Engineer: How does a small helical binder grip a surface where hydrophobic side chains lie among acidic and basic ones? It has to cover the former without leaving buried charges unpaired. The target is the bacterial ribonuclease VapC15.

Target sequence: MSGILVDTCVWSVSLRGNSEAETFAAQQLARLVDDNQVKIIGAIRQELLSGYTDKSRYEALRQKLKHFPNEPVIDSDYEAAAEYSNFCRSKGIQGSHTDFLICAVAIRAEFKIYTTDKDYDHYAKHLPIMLFEKT

Starting minibinder: SEEEERRAFANTLRTQFRVIAKQMRTRRATIAARGGATPDDREMQRLFRQMERAHAAEDFDRLDELKQRWMDVLAR

Predicted complex (target, then binder):
Amino acid sequence: MSGILVDTCVWSVSLRGNSEAETFAAQQLARLVDDNQVKIIGAIRQELLSGYTDKSRYEALRQKLKHFPNEPVIDSDYEAAAEYSNFCRSKGIQGSHTDFLICAVAIRAEFKIYTTDKDYDHYAKHLPIMLFEKT
Amino acid sequence: SEEEERRAFANTLRTQFRVIAKQMRTRRATIAARGGATPDDREMQRLFRQMERAHAAEDFDRLDELKQRWMDVLAR
Repeated sequence: MSGILVDTCVWSVSLRGNSEAETFAAQQLARLVDDNQVKIIGAIRQELLSGYTDKSRYEALRQKLKHFPNEPVIDSDYEAAAEYSNFCRSKGIQGSHTDFLICAVAIRAEFKIYTTDKDYDHYAKHLPIMLFEKT
Repeated sequence: SEEEERRAFANTLRTQFRVIAKQMRTRRATIAARGGATPDDREMQRLFRQMERAHAAEDFDRLDELKQRWMDVLAR
């Protein structure tokens, strides 16, 4: 049983599809969609949409993302995210609020995290997160 | 120093154990809602009991080994 919580960077590369690498990433993500494994949370949706000042592009992206309803984020996720941020900081590891919210949701729901952000390798030394390994 | 490194290691494992204990509590609720434990659920329950004993004994090398097995089962 495994959902895969897909970070903003992976969505961005996959949705653009302008190079061979981006086309490959889009194909990889499509396989995960077909297997019903892909998860998104509101913070990630917000980051994706925040990248578009052009209304036409914003609306096109919004319509595509409608196929992926938000995974629930609950009060205890925010509290856990704060705890994880404090613990990692005590080890000299800084991250964004969104990074630790992703970690909190993934730990609670037992999701793998699909990200290209290498900071997650540092978080994994201290938090029991699972990172999705692409081919 | 080696003593400082051992303290940091122990501190990390205590934190990871606390997080895993919370995961196990959530999984028990899921098992109950589903009406039964899978083979993976039973393996994780056994691992968690072993982790509790290692934690109580302050055997952090053993706790780390058990944590790796826990993560491997989750990743299946």

Analyst: Every structure and every shift in binding here is computed by a model, not measured. Each variant is made from the incumbent, the best design so far, and compared with it.

Engineer: What does Asn11→Met do in the binder's first helix?

Analyst: Asn11 only grazes the target's Phe87 and Lys91. Predicted stability is about the same, so the starting design stays. Methionine skims the same pair, apparently gaining little from its hydrophobicity.

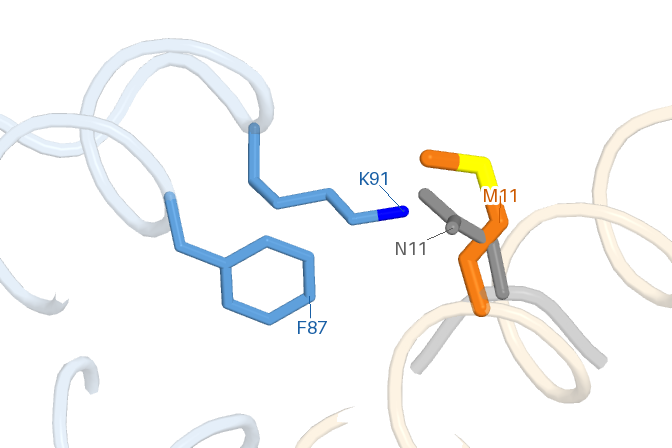
Asn11→Met near Phe87 and Lys91, with the old side chain gray, the new one orange and target residues blue. The close-ups each come from a single predicted structure, whose polar contacts are dashed; the text goes by what most predictions agree on, which may be fewer bonds.

Engineer: And Arg76→Ala, at the binder's tail?

Analyst: Arg76 has no lasting contact with the target. The change is predicted to be roughly neutral and is not kept. Alanine finds no partner either, although binder Thr12 and Met71 gain contacts with target His126 and Met130, respectively.

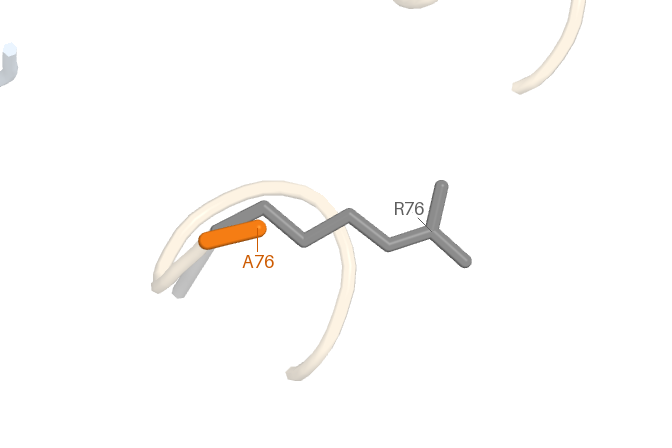
Arg76→Ala, with no target residue close enough to draw.

Engineer: What about Gln23→Ile in the first helix?

Analyst: Gln23 rests against target Ile107 and hydrogen-bonds to its backbone. Isoleucine is predicted to destabilize the complex. This variant cannot be placed reliably, but losing that hydrogen bond is a plausible cause.

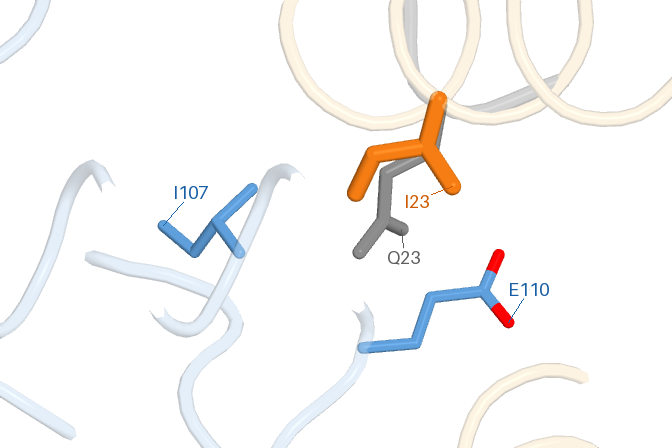
Gln23→Ile laid onto the earlier design's pose, beside target Ile107 and Glu110.

Engineer: Further along that helix, Thr30→Arg?

Analyst: Thr30 makes no consistent contact. The change is predicted to stabilize the complex greatly, and this variant becomes the incumbent. Arg30 forms a salt bridge with target Glu110, probably because its long, positive side chain spans a gap that threonine cannot. Binder Ile20 also meets target Pro128, while binder Gln23 shifts its packing from Ile107 to Glu110.

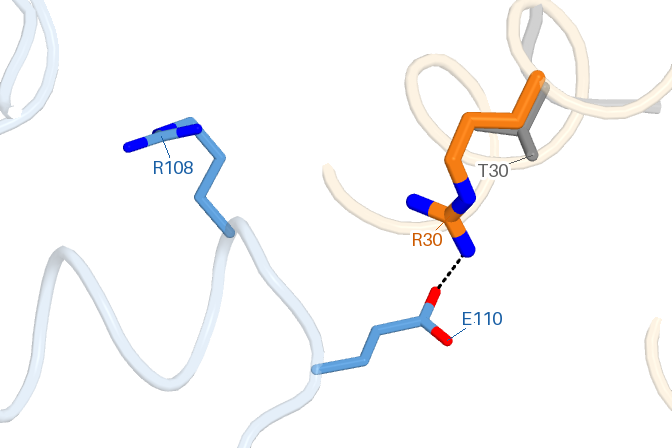
Thr30→Arg with target Arg108 and Glu110.

Engineer: How does Thr26→Arg fare, one turn back?

Analyst: Thr26 just brushes target Arg108. A large destabilization is predicted. The new arginine lies against Arg108, which suggests repulsion between like charges, and binder Gln23 slips from Glu110 back to Ile107.

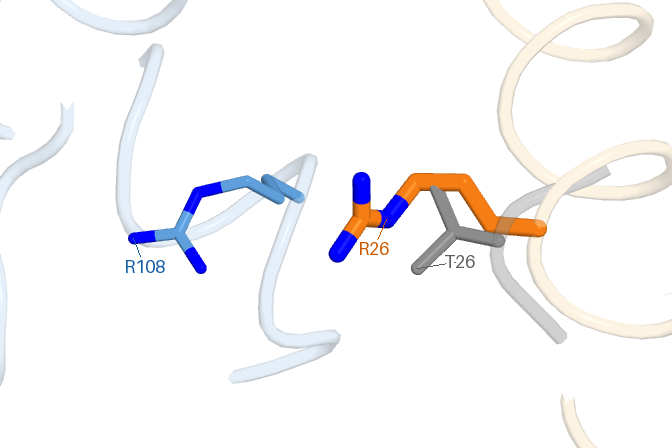
Thr26→Arg with target Arg108.

Engineer: What happens with Arg30→Ala?

Analyst: Arg30 holds the salt bridge to target Glu110. Alanine is predicted to destabilize the complex sharply, so arginine stays. Ala30 has no steady partner, and binder Gln23 again returns to Ile107. That supports the charge pair as the source of arginine's benefit.

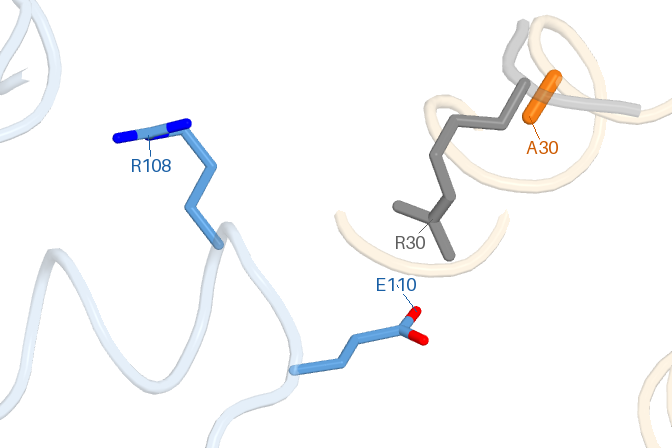
Arg30→Ala with target Arg108 and Glu110.

Engineer: In the binder's third helix, Ala75→Met?

Analyst: Ala75 hydrogen-bonds through its backbone to target Lys112. The model predicts a strongly destabilized complex. It yields no dependable arrangement of the two chains, so contacts cannot explain the loss.

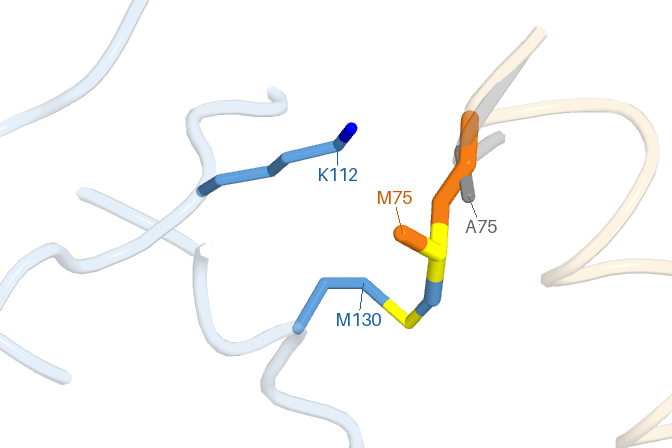
Ala75→Met with target Lys112 and Met130.

Engineer: Back in the first helix, Lys22→Arg?

Analyst: Lys22 forms a salt bridge with target Glu83. Arginine is predicted to stabilize the complex and is carried forward. It retains the bridge and adds a hydrogen bond to target Tyr84, likely because its broad guanidinium group can serve two partners.

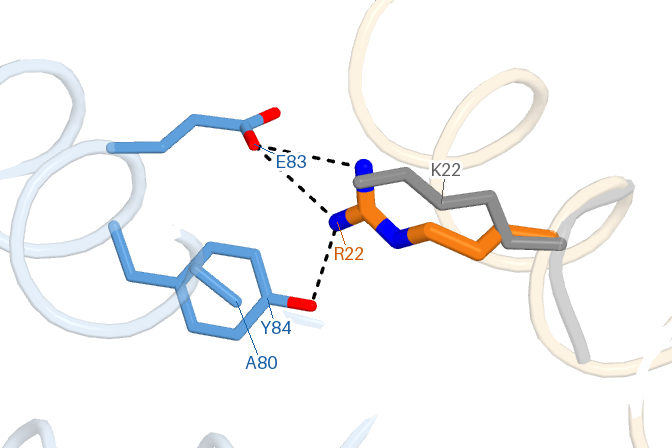
Lys22→Arg with target Ala80, Glu83 and Tyr84.

Engineer: What of Leu74→Glu in the third helix?

Analyst: Leu74 nestles against target Glu110 and Met130. This change is predicted to destabilize the complex severely. The resulting pose is uncertain, but glutamate would plausibly sacrifice hydrophobic contact and bring a negative charge close to Glu110.

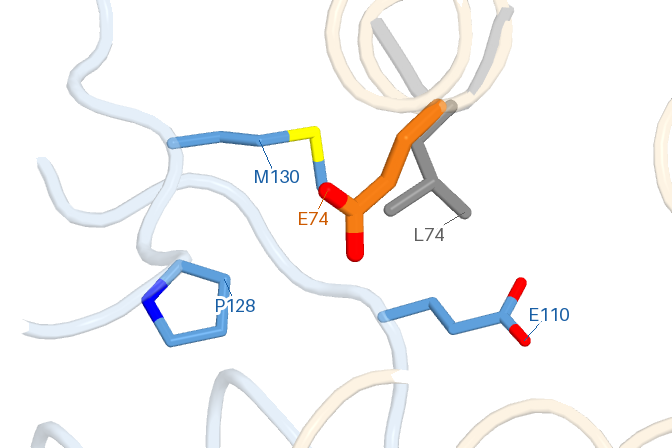
Leu74→Glu overlaid on the earlier design's pose, with target Glu110, Pro128 and Met130.

Engineer: And Arg27→Tyr in the first helix?

Analyst: Arg27 also makes a salt bridge with target Glu110. The prediction is a large destabilization, with no trustworthy placement of the binder. Removing the positive charge is the likely cost.

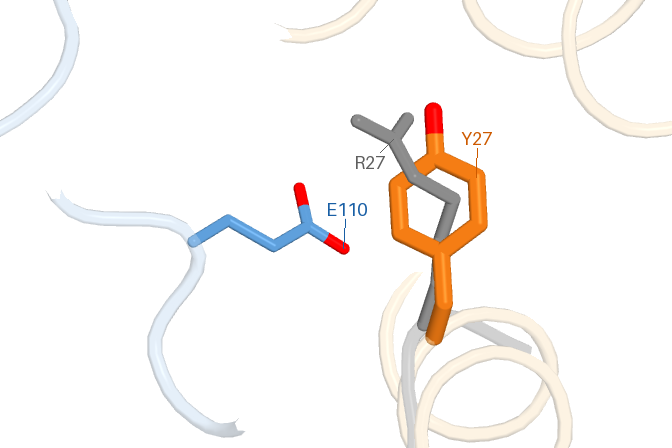
Arg27→Tyr superimposed on the earlier design's pose, with target Glu110.

Engineer: How about Arg22→Phe?

Analyst: Arg22 engages target Glu83 and Tyr84. Phenylalanine is predicted to destabilize the complex. Its ring leans on target Arg108 instead, which seemingly fails to repay the lost salt bridge and hydrogen bond.

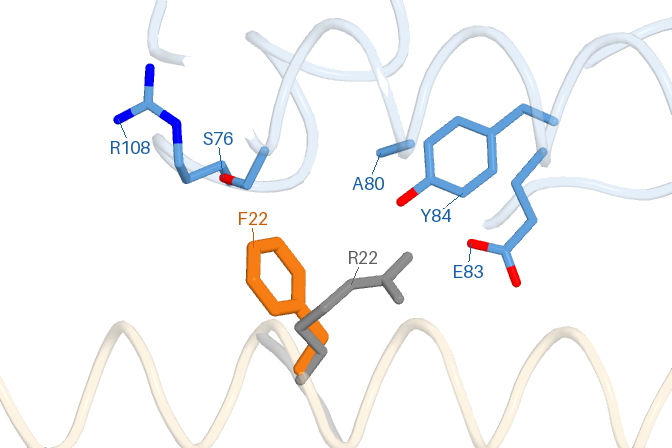
Arg22→Phe with target Ala80, Glu83, Tyr84 and Arg108.

Engineer: Earlier in that helix, Thr12→Phe?

Analyst: In the incumbent, Thr12 hydrogen-bonds to target His126. The complex is predicted to be greatly destabilized. The ring makes only glancing contact with target Phe87, Lys125 and His126. Binder Gln16 loses its hold on His126 and the Lys125 backbone, and the backbone of binder Ala8 loses a hydrogen bond to target Lys91. The added bulk probably disrupts this polar network.

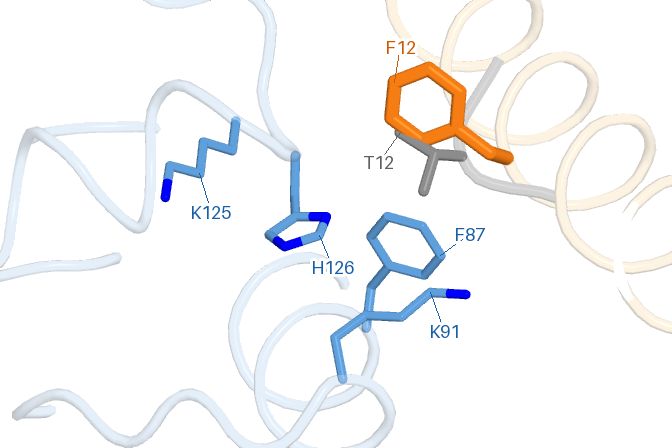
Thr12→Phe with target Phe87, Lys91, Lys125 and His126.

Engineer: One turn along, Thr15→Phe?

Analyst: Thr15 sits against target Phe87. The change is predicted to stabilize the complex, giving a new incumbent. Phe15 spreads across target Glu83, Tyr84 and Phe87. The wider, partly aromatic contact appears to outweigh the loss of binder Arg22's hydrogen bond to Tyr84.

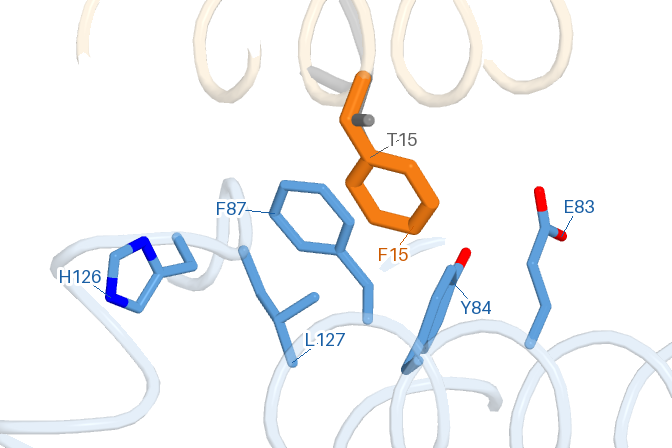
Thr15→Phe with target Glu83, Tyr84, Phe87, His126 and Leu127.

Engineer: What does Arg27→Tyr do on this incumbent?

Analyst: Arg27 still pairs with target Glu110. Tyrosine is again predicted to destabilize the complex, though by a smaller margin. The ring touches Glu110 but cannot complement its charge, the probable drawback. Binder Gln23 shifts its packing to Ile107, and binder Arg30 loses a hydrogen bond to the backbone of target Arg108.

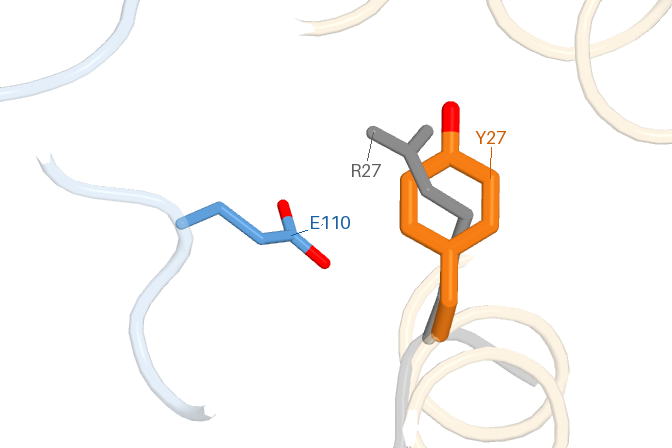
Arg27→Tyr with target Glu110.

Engineer: And Ala75→Gln?

Analyst: Ala75 has its backbone hydrogen bond to target Lys112. Predicted stability is essentially unchanged, so alanine stays. Glutamine preserves that bond and lies along target Lys112 and Met130, while binder Arg22 regains its bond to Tyr84, all without evident benefit. Since glutamine fits, size alone is unlikely to explain the methionine result, although the incumbents differ.

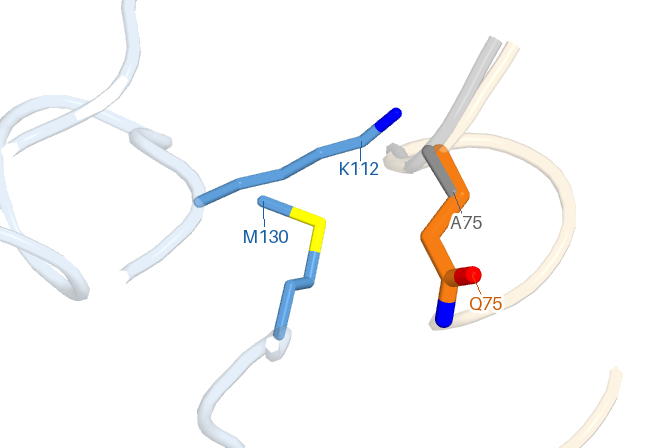
Ala75→Gln with target Lys112 and Met130.

Engineer: What about Arg27→Phe?

Analyst: The starting point is again Arg27's salt bridge to target Glu110. Phenylalanine is predicted to destabilize the complex and is dropped. It scarcely reaches Glu110, and binder Gln23 and Arg30 change just as they do with tyrosine. Both rings point to a need for positive charge here.

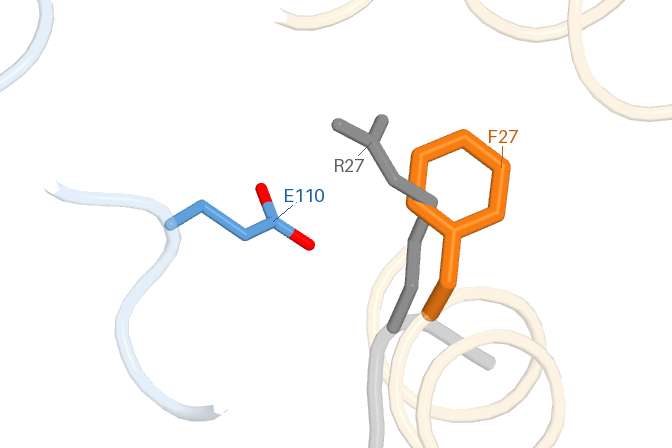
Arg27→Phe with target Glu110.

Engineer: Which design comes out on top?

Analyst: The one carrying Thr15→Phe/Lys22→Arg/Thr30→Arg, which together are predicted to stabilize the complex greatly relative to the start. Its interface is modelled with confidence.

Final sequence: SEEEERRAFANTLRFQFRVIARQMRTRRARIAARGGATPDDREMQRLFRQMERAHAAEDFDRLDELKQRWMDVLAR

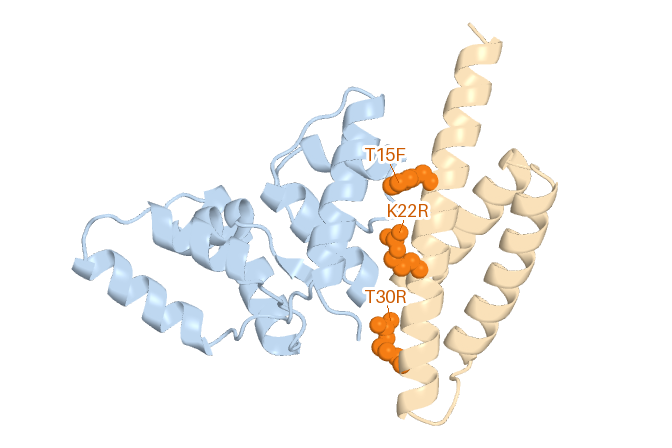
The whole final complex, with the target pale blue, the binder pale orange and side chains that differ from the start as orange spheres.

Engineer: So what does this target want from a binder?

Analyst: The predictions favor positive side chains facing its acids: binder Arg27 and Arg30 at target Glu110, and binder Arg18 and Arg22 at target Glu83. They favor an aromatic ring at binder position 15 against target Tyr84 and Phe87, and a hydrophobic residue at 74 against target Met130. Binder Val19, Ile20 and Met71 cover the patch around target Pro128, though they, like Arg18, are not varied here. Hydrogen-bonding side chains suit binder positions 12 and 23, with Gln16 supporting the network at target Lys125 and His126.

The predictions argue against arginine at binder position 26 beside target Arg108, an acid at 74, a bulky ring at 12, isoleucine at 23, methionine at 75, and trading the salt bridges at 22, 27 or 30 for uncharged side chains.